Engineer: The target is an ArpU family transcriptional regulator from Paenibacillaceae, or possibly one domain of it: MSKLDANERWKSKMLLTDHVEQYERKEEEKTTGSKMLTNDEREMIRDLILLPHIDTMVGKSLKEIEHSGNVLKRAYLMAGQAIQRRIMRDTYQLQKELKQRNIKFFADEQDEFISYHKIFCRGYQERFGLTRDVMRTEISLRLTKYTAELGEALRNILNNVIKK

The starting design is a 79-residue minibinder: GLSEDNEFIVQLSKLIIQFFMEKSGKEIPKKDILEFLKEASKNPIEESLRLFLEFMKKNKLNYTEEEVDEDMEEALKSV

Predicted starting complex, target first:
Amino acid sequence: MSKLDANERWKSKMLLTDHVEQYERKEEEKTTGSKMLTNDEREMIRDLILLPHIDTMVGKSLKEIEHSGNVLKRAYLMAGQAIQRRIMRDTYQLQKELKQRNIKFFADEQDEFISYHKIFCRGYQERFGLTRDVMRTEISLRLTKYTAELGEALRNILNNVIKK
Amino acid sequence: GLSEDNEFIVQLSKLIIQFFMEKSGKEIPKKDILEFLKEASKNPIEESLRLFLEFMKKNKLNYTEEEVDEDMEEALKSV
Repeated sequence: MSKLDANERWKSKMLLTDHVEQYERKEEEKTTGSKMLTNDEREMIRDLILLPHIDTMVGKSLKEIEHSGNVLKRAYLMAGQAIQRRIMRDTYQLQKELKQRNIKFFADEQDEFISYHKIFCRGYQERFGLTRDVMRTEISLRLTKYTAELGEALRNILNNVIKK
Repeated sequence: GLSEDNEFIVQLSKLIIQFFMEKSGKEIPKKDILEFLKEASKNPIEESLRLFLEFMKKNKLNYTEEEVDEDMEEALKSV
């Protein structure tokens, strides 16, 4: 391999933009597994960091509903449990996908403002940080997405019944 | 906190409202839905669910509590 790779520090600093590296790989038709994280893979990791927090939040709400005396709690419990099942399904699929891509990550040093994780990706190491504010926003967006998806699935059920 | 718990309940209420709007073919003004969701978010969970039934009745979605549960249960079996 070229000793142009001897400037790995320079090339590593240039890797602040994953697009450049991904574009170069497409042009070369590489067969090695030595690759940096893609943007899609970063999103998968972000999802896997966030989904347990979302599941915990949903679970706490469902316990409160279950202990209420409200007569509508069955409808709410079943809808919330359907959302939990979708969260668990997605968690499992993302774990499986990252395993197939030889990507592992673990919680690392934490502070009051940033949650750090260390990523092992096909021979490389990278540190991934999420601020608490970003996590809060991303959790809310994903919860909204899950409820919208369940709503669409329910609407499709109604359309099938009505069409008949 | 408490308002975070209410956010999920509010989203479930919105989902159930939309389901019964679609099932009945009736439309509820978005303004009225948002006003209900705002009021529900300010109340304990038991009161929020009671307000939901009143909201449904006010908007001529005359479903009993049992009908809401049964229709939602039947639809949710398939998802």

Where does it sit?

Analyst: The binder's first, third and fourth helices cover a largely hydrophobic, helical surface. On the target, this includes Val58 to Ile65, the loop around Asn70, Leu72 to Ile83, and Leu143 to Leu158. All structures and binding effects here are computed, not measured. Each variant is compared with the parent sequence, meaning the best design so far.

Engineer: What does Phe19→Gly + Phe52→Asp do? Phe19 rests on the target's Leu154 and Leu158, and Phe52 on its Leu72.

Analyst: Predicted binding is much weaker. Gly19 only grazes target Leu158, while Asp52 trades Leu72 for a hydrogen bond to target Tyr76. Losing both rings' hydrophobic contacts may be the cost, and glycine can also loosen a helix.

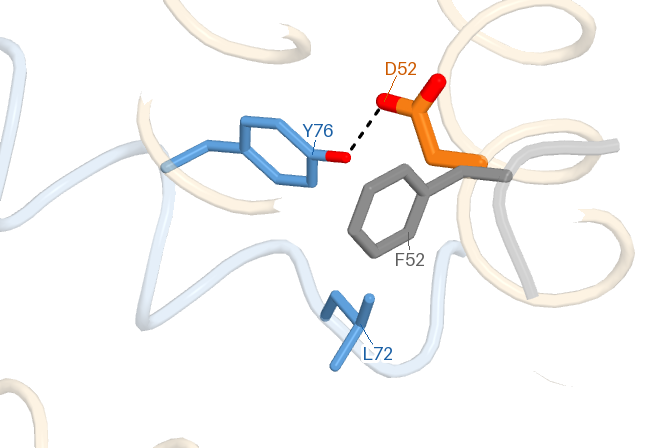
Phe52→Asp near target Leu72 and Tyr76, with the old side chain gray, the new one orange and target residues blue. Only one of the repeated predictions is pictured each time, with dashes for its possible hydrogen bonds; the text goes by what most predictions agree on, which may be fewer bonds.

Engineer: What about Phe8→Met + Leu15→Tyr + Lys23→Leu + Glu65→Gly? On the target, Phe8 sits among Val58, Ser61, Gly80, Ile83 and Leu143, and Leu15 meets Thr147, Leu150, Gly151 and Leu154. Lys23 touches Leu158, and Glu65 touches Val71 and Leu72.

Analyst: It ranks far lower. Met8 keeps only target Val58, Tyr15 loses both target leucines, and Leu23 and Gly65 make no lasting contact. The thinner hydrophobic packing is a likely cause, though no one mutation can be blamed.

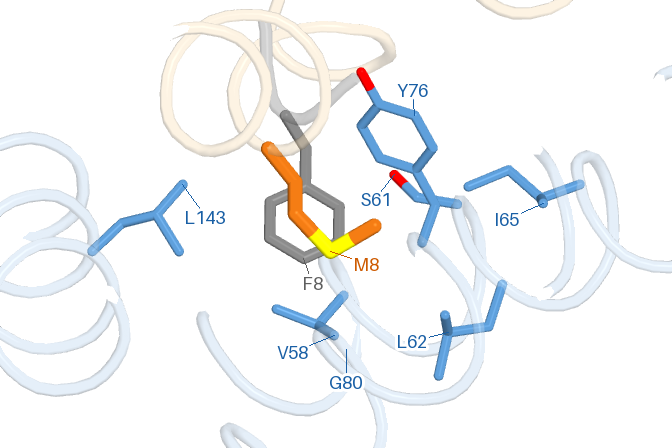
Phe8→Met among target Val58, Ser61, Gly80 and Leu143.

Engineer: And Phe19→Leu + Val79→Leu? Phe19 lies against the target's Leu154 and Leu158, and the terminal Val79 against its Leu150 and Ala153.

Analyst: Predicted binding is greatly reduced. Both leucines keep those partners, and Leu79 adds a backbone hydrogen bond to target Arg89. Elsewhere, the binder's Glu73 loses its salt bridge to target Arg74, but the contacts do not clearly explain so large a drop.

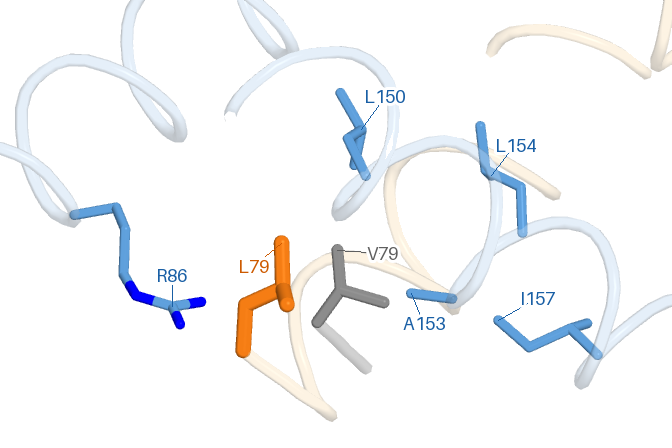
Val79→Leu beside target Leu150, Ala153 and Leu154.

Engineer: How does Asp69→Glu fare? In the fourth helix, Asp69 touches target Arg74 and hydrogen-bonds to the backbone of target Ala75.

Analyst: Predicted binding is essentially unchanged, so the parent sequence stays. The longer Glu69 reaches target Met78 and forms a salt bridge with Arg74, but the backbone bond and the binder's Glu73 bridge both go. It looks like an even trade.

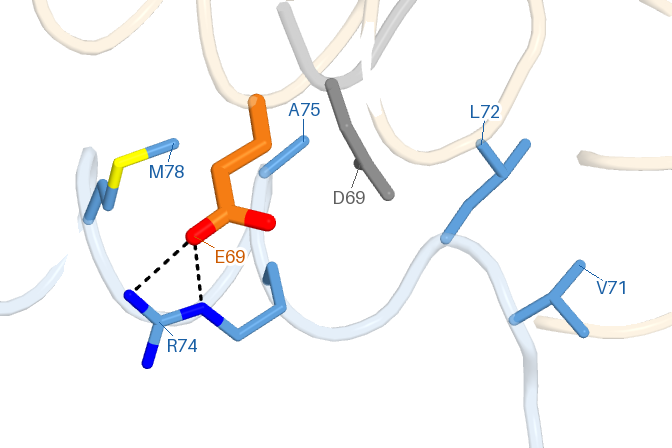
Asp69→Glu near target Arg74, Ala75 and Met78.

Engineer: What happens with Leu12→His? Leu12, in the first helix, nestles against the target's Tyr76, Ala79 and Gly80.

Analyst: The variant ranks far lower, and the binder cannot be placed reliably. A polar ring probably fits badly on a snug, nonpolar surface with little to satisfy its hydrogen bonding.

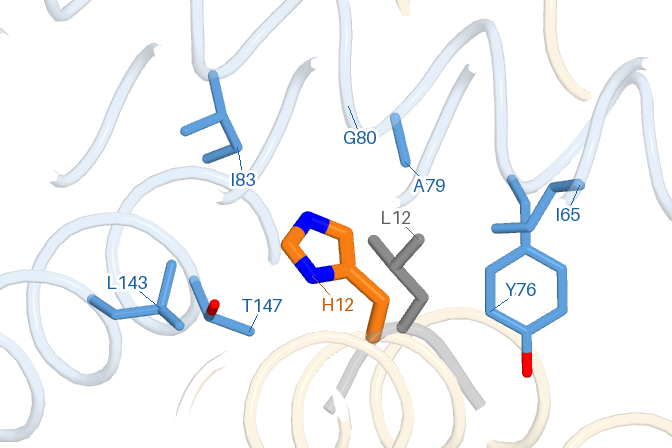
Leu12→His beside target Tyr76, Ala79 and Gly80.

Engineer: What of Ser78→Arg? Ser78 ends the fourth helix and touches target Ile157.

Analyst: Predicted binding is stronger, and this becomes the parent sequence. Arg78 still touches Ile157 and forms no new salt bridge, so the contacts leave the gain unexplained. Its longer carbon chain may cover the isoleucine better, or suit the helix better than serine.

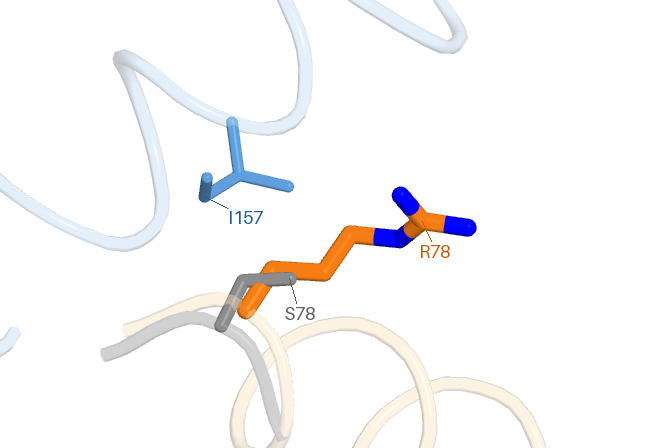
Ser78→Arg next to target Ile157.

Engineer: How about Leu12→Phe + Ile16→Asp + Glu65→Asp + Glu73→Asp? On the target, Leu12 meets Tyr76, Ala79 and Gly80, and Ile16 meets Ala75 and Tyr76. Glu65 touches Val71 and Leu72, while Glu73 touches Met78 and pairs with Arg74.

Analyst: Predicted binding is far weaker, with no dependable arrangement of the complex. Phe12 may crowd its site, Asp16 would put charge on a hydrophobic patch, and the shorter acids have less reach. These effects cannot be separated.

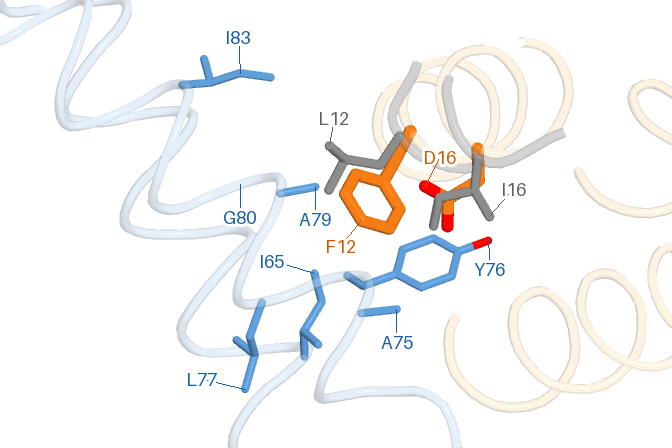
Leu12→Phe and Ile16→Asp, overlaid on the parent's pose near target Ala75, Tyr76, Ala79 and Gly80.

Engineer: And Glu7→Lys + Leu15→Val + Asp69→Asn + Met72→Leu? Glu7 touches target Leu143, and Leu15 spans target Thr147, Leu150, Gly151 and Leu154. Asp69 meets the target's Arg74 and Ala75, and Met72 also meets Ala75.

Analyst: This ranks lower. Lys7 loses steady contact, and Val15 falls short of target Leu154, which the binder's new Leu72 now reaches. Asn69 hydrogen-bonds to the target backbone at Val71 and Ala75. The binder's Phe8 and Leu12 both lose target Gly80, suggesting a less snug first helix.

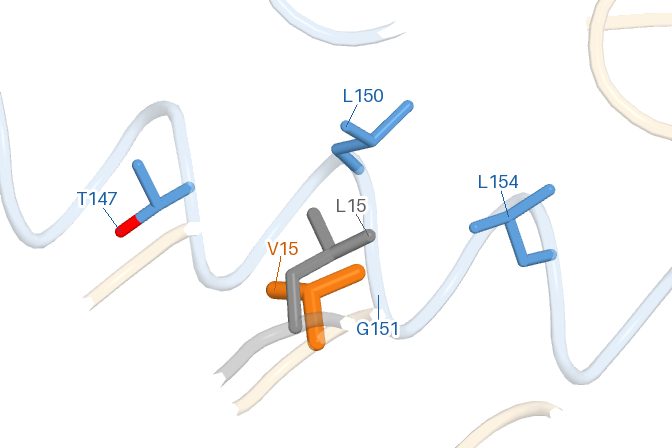
Leu15→Val near target Thr147, Leu150, Gly151 and Leu154.

Engineer: What does Ile9→Val + Leu49→Met do? Ile9 touches the target's Ile65 and Tyr76, and Leu49, in the third helix, its Asn70 and Tyr76.

Analyst: Predicted binding is improved, and both mutations join the parent sequence. Val9 keeps Ile65, while Met49 spreads across target Ile65, Ser68, Asn70, Lys73 and Tyr76, with a backbone hydrogen bond to Asn70. The binder's first residues also reach target His53, Arg132 and Arg136. Flexible methionine may follow the target loop better, with valine making room, but neither is tested alone.

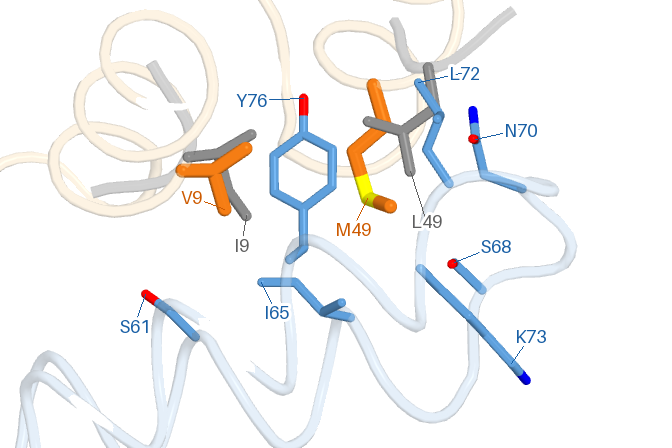
Leu49→Met and Ile9→Val around target Ile65, Ser68, Asn70, Lys73 and Tyr76.

Engineer: What about Gly1→Asp + Ile45→Val + Phe52→Asn + Ala75→Pro? Gly1 makes a backbone hydrogen bond to target Arg136. Ile45 touches the target's Ser61 and Glu64, Phe52 its Leu72 and Tyr76, and Ala75 its Ile157.

Analyst: It ranks higher and becomes the parent sequence. Asp1 keeps the backbone bond, Val45 keeps only Glu64, and Pro75 just brushes target Leu154 and Ile157. Asn52 hydrogen-bonds to Tyr76 as Asp52 does, but is neutral and retains Leu72. The binder's Glu46 gains a hydrogen bond to target Ser68, and its Met56 reaches Leu72. These contacts may help, though the credit belongs to the set.

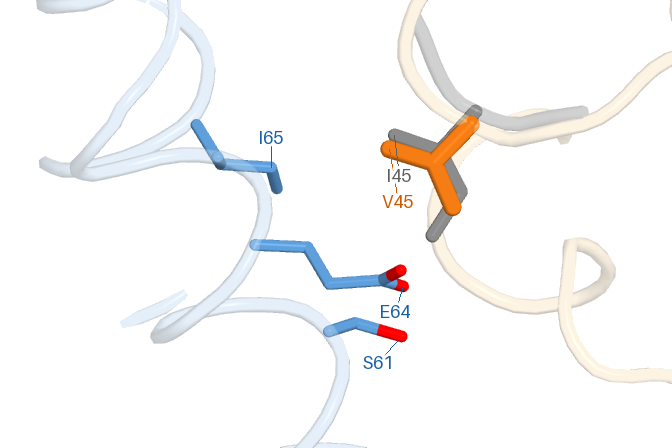
Ile45→Val near target Ser61, Glu64 and Ile65.

Engineer: How does Phe8→Trp fare? Phe8 occupies the pocket lined by target Val58, Ser61, Gly80, Ile83 and Leu143.

Analyst: Predicted binding is sharply reduced, and the binder's position becomes uncertain. Tryptophan is aromatic too, but probably too bulky. Taken with the sparse contacts of Met8, this suggests a pocket that selects for shape as well as hydrophobicity.

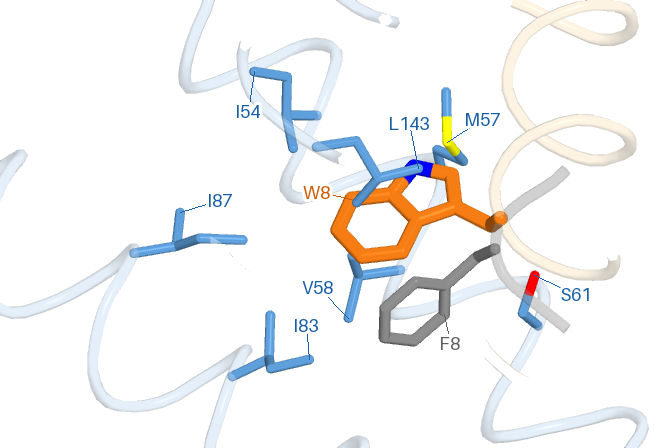
Phe8→Trp, overlaid on the parent's pose among target Val58, Ser61, Ile83 and Leu143.

Engineer: And Asp5→Gln + Phe8→His + Phe19→Leu + Glu46→Asp? Asp5 forms a salt bridge with target Lys60, and Phe8 fills that pocket. Phe19 covers target Leu154 and Leu158, and Glu46 hydrogen-bonds to target Ser68.

Analyst: This ranks far lower, with no trustworthy model of the complex. Gln5 removes the charge, His8 is polar, and Leu19 and Asp46 are smaller than what they replace. Any could contribute, though His8 is a natural suspect given the result for Trp8.

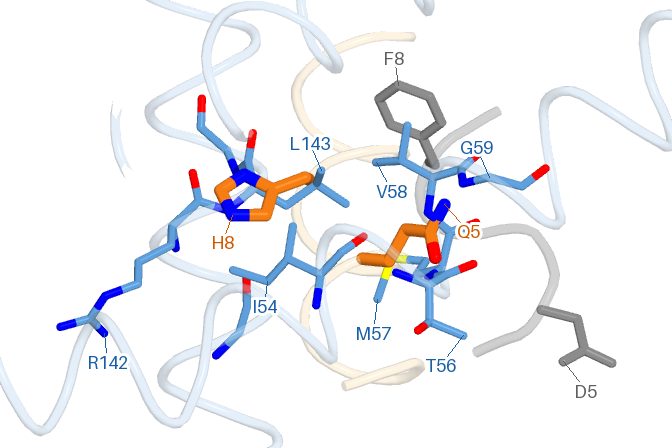
Phe8→His and Asp5→Gln, overlaid on the parent's pose near target Met57, Val58 and Leu143.

Engineer: What happens with Glu7→Lys + Leu76→His? Glu7 hydrogen-bonds to target Ser140 and touches Leu143. The binder's Leu76 sits among target Met78, Ala79, Leu150 and Leu154.

Analyst: Predicted binding is much weaker, and no convincing placement emerges. Histidine probably suits that hydrophobic cluster poorly. However, Lys7 also appears in an earlier lower-ranking variant and may share the blame.

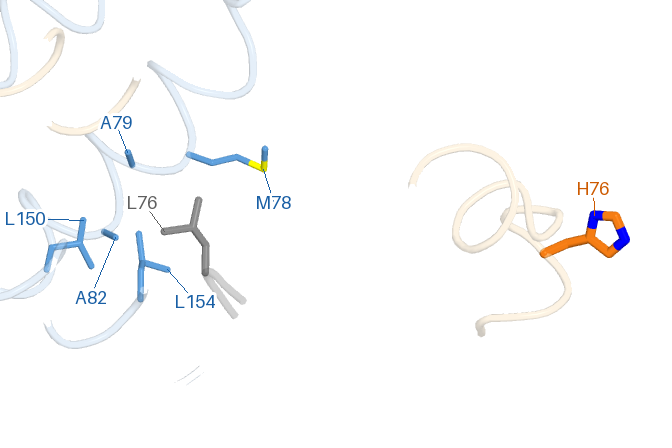
Leu76→His, overlaid on the parent's pose among target Met78, Ala79, Leu150 and Leu154.

Engineer: What of Leu12→Asp? Leu12 still lies against target Tyr76, Ala79 and Gly80.

Analyst: The variant ranks far lower. The binder adopts a different pose, with Asp12 forming a salt bridge to target Arg155. Burying a charge at the original site is probably too costly, and the new bridge does not compensate. Like His12, this points to a need for nonpolar packing there.

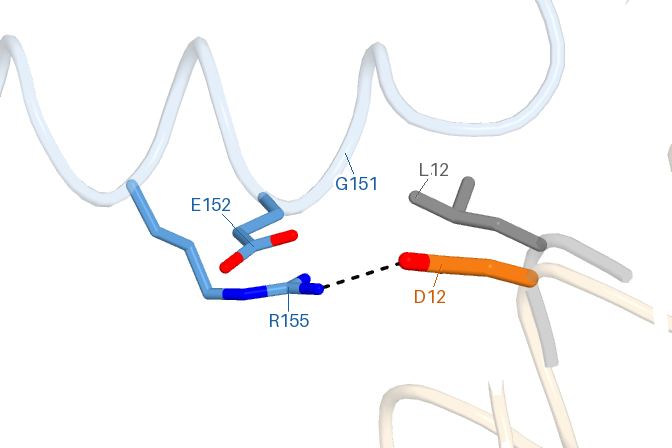
Leu12→Asp, with the parent overlaid on the variant's pose near target Gly151, Glu152 and Arg155.

Engineer: How about Ser13→Ala + Ile16→Arg + Glu22→Val + Lys23→Met? Ser13 hydrogen-bonds to target Tyr76, and Ile16 rests on target Ala75 and Tyr76. Glu22 touches the target's Arg155 and Leu158, and Lys23 also touches Leu158.

Analyst: Predicted binding is far weaker, and the model settles on no reliable complex. Ala13 cannot make the side-chain hydrogen bond, and Arg16, like Asp16, brings charge to a nonpolar patch. Both are plausible causes, but neither is isolated.

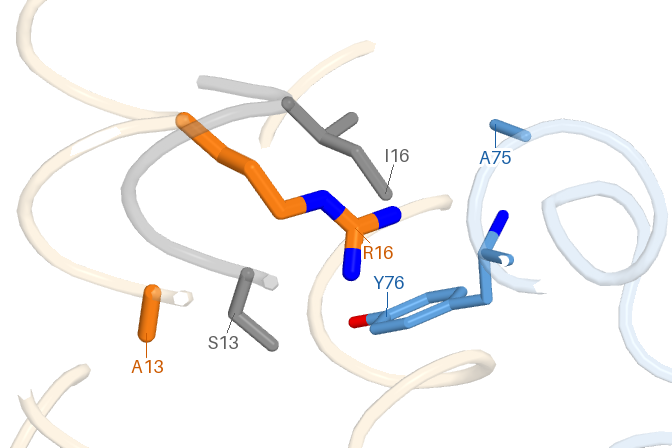
Ile16→Arg and Ser13→Ala, overlaid on the parent's pose beside target Ala75 and Tyr76.

Engineer: Which design comes out best?

Analyst: The one carrying Gly1→Asp + Ile9→Val + Ile45→Val + Leu49→Met + Phe52→Asn + Ala75→Pro + Ser78→Arg. It ranks far higher than the start, and its interface is predicted with confidence: DLSEDNEFVVQLSKLIIQFFMEKSGKEIPKKDILEFLKEASKNPVEESMRLNLEFMKKNKLNYTEEEVDEDMEEPLKRV

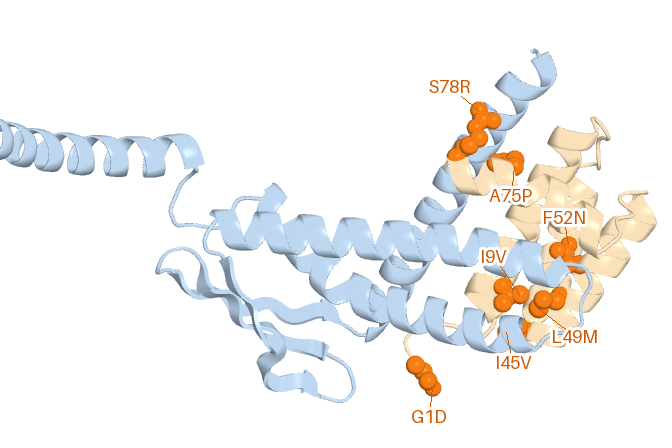
The final complex, with the target pale blue, the binder pale orange and side chains that differ from the start as orange spheres.

Engineer: So what does this target want from a binder?

Analyst: The predictions favor a closely fitted hydrophobic stripe along the first helix. The clearest evidence is for Phe8, in the pocket by target Val58, Ile83 and Leu143, and Leu12, against target Tyr76, Ala79 and Gly80. Combined mutations also suggest keeping the binder's Leu15, Ile16, Phe19 and Leu76, which cover target Ala75 to Ala79 and Leu150 to Leu158.

Around that core, the predictions favor Arg78 beside target Ile157 and, as parts of sets, flexible Met49 along the target's Asn70 loop and neutral, polar Asn52 by its Tyr76. The best design also has Asp5 and Asp69 pairing with target Lys60 and Arg74, and glutamate serves about as well at binder position 69. What to avoid is polarity or charge in the hydrophobic stripe, extra bulk at position 8, and probably shrinking its side chains at positions 15 and 19.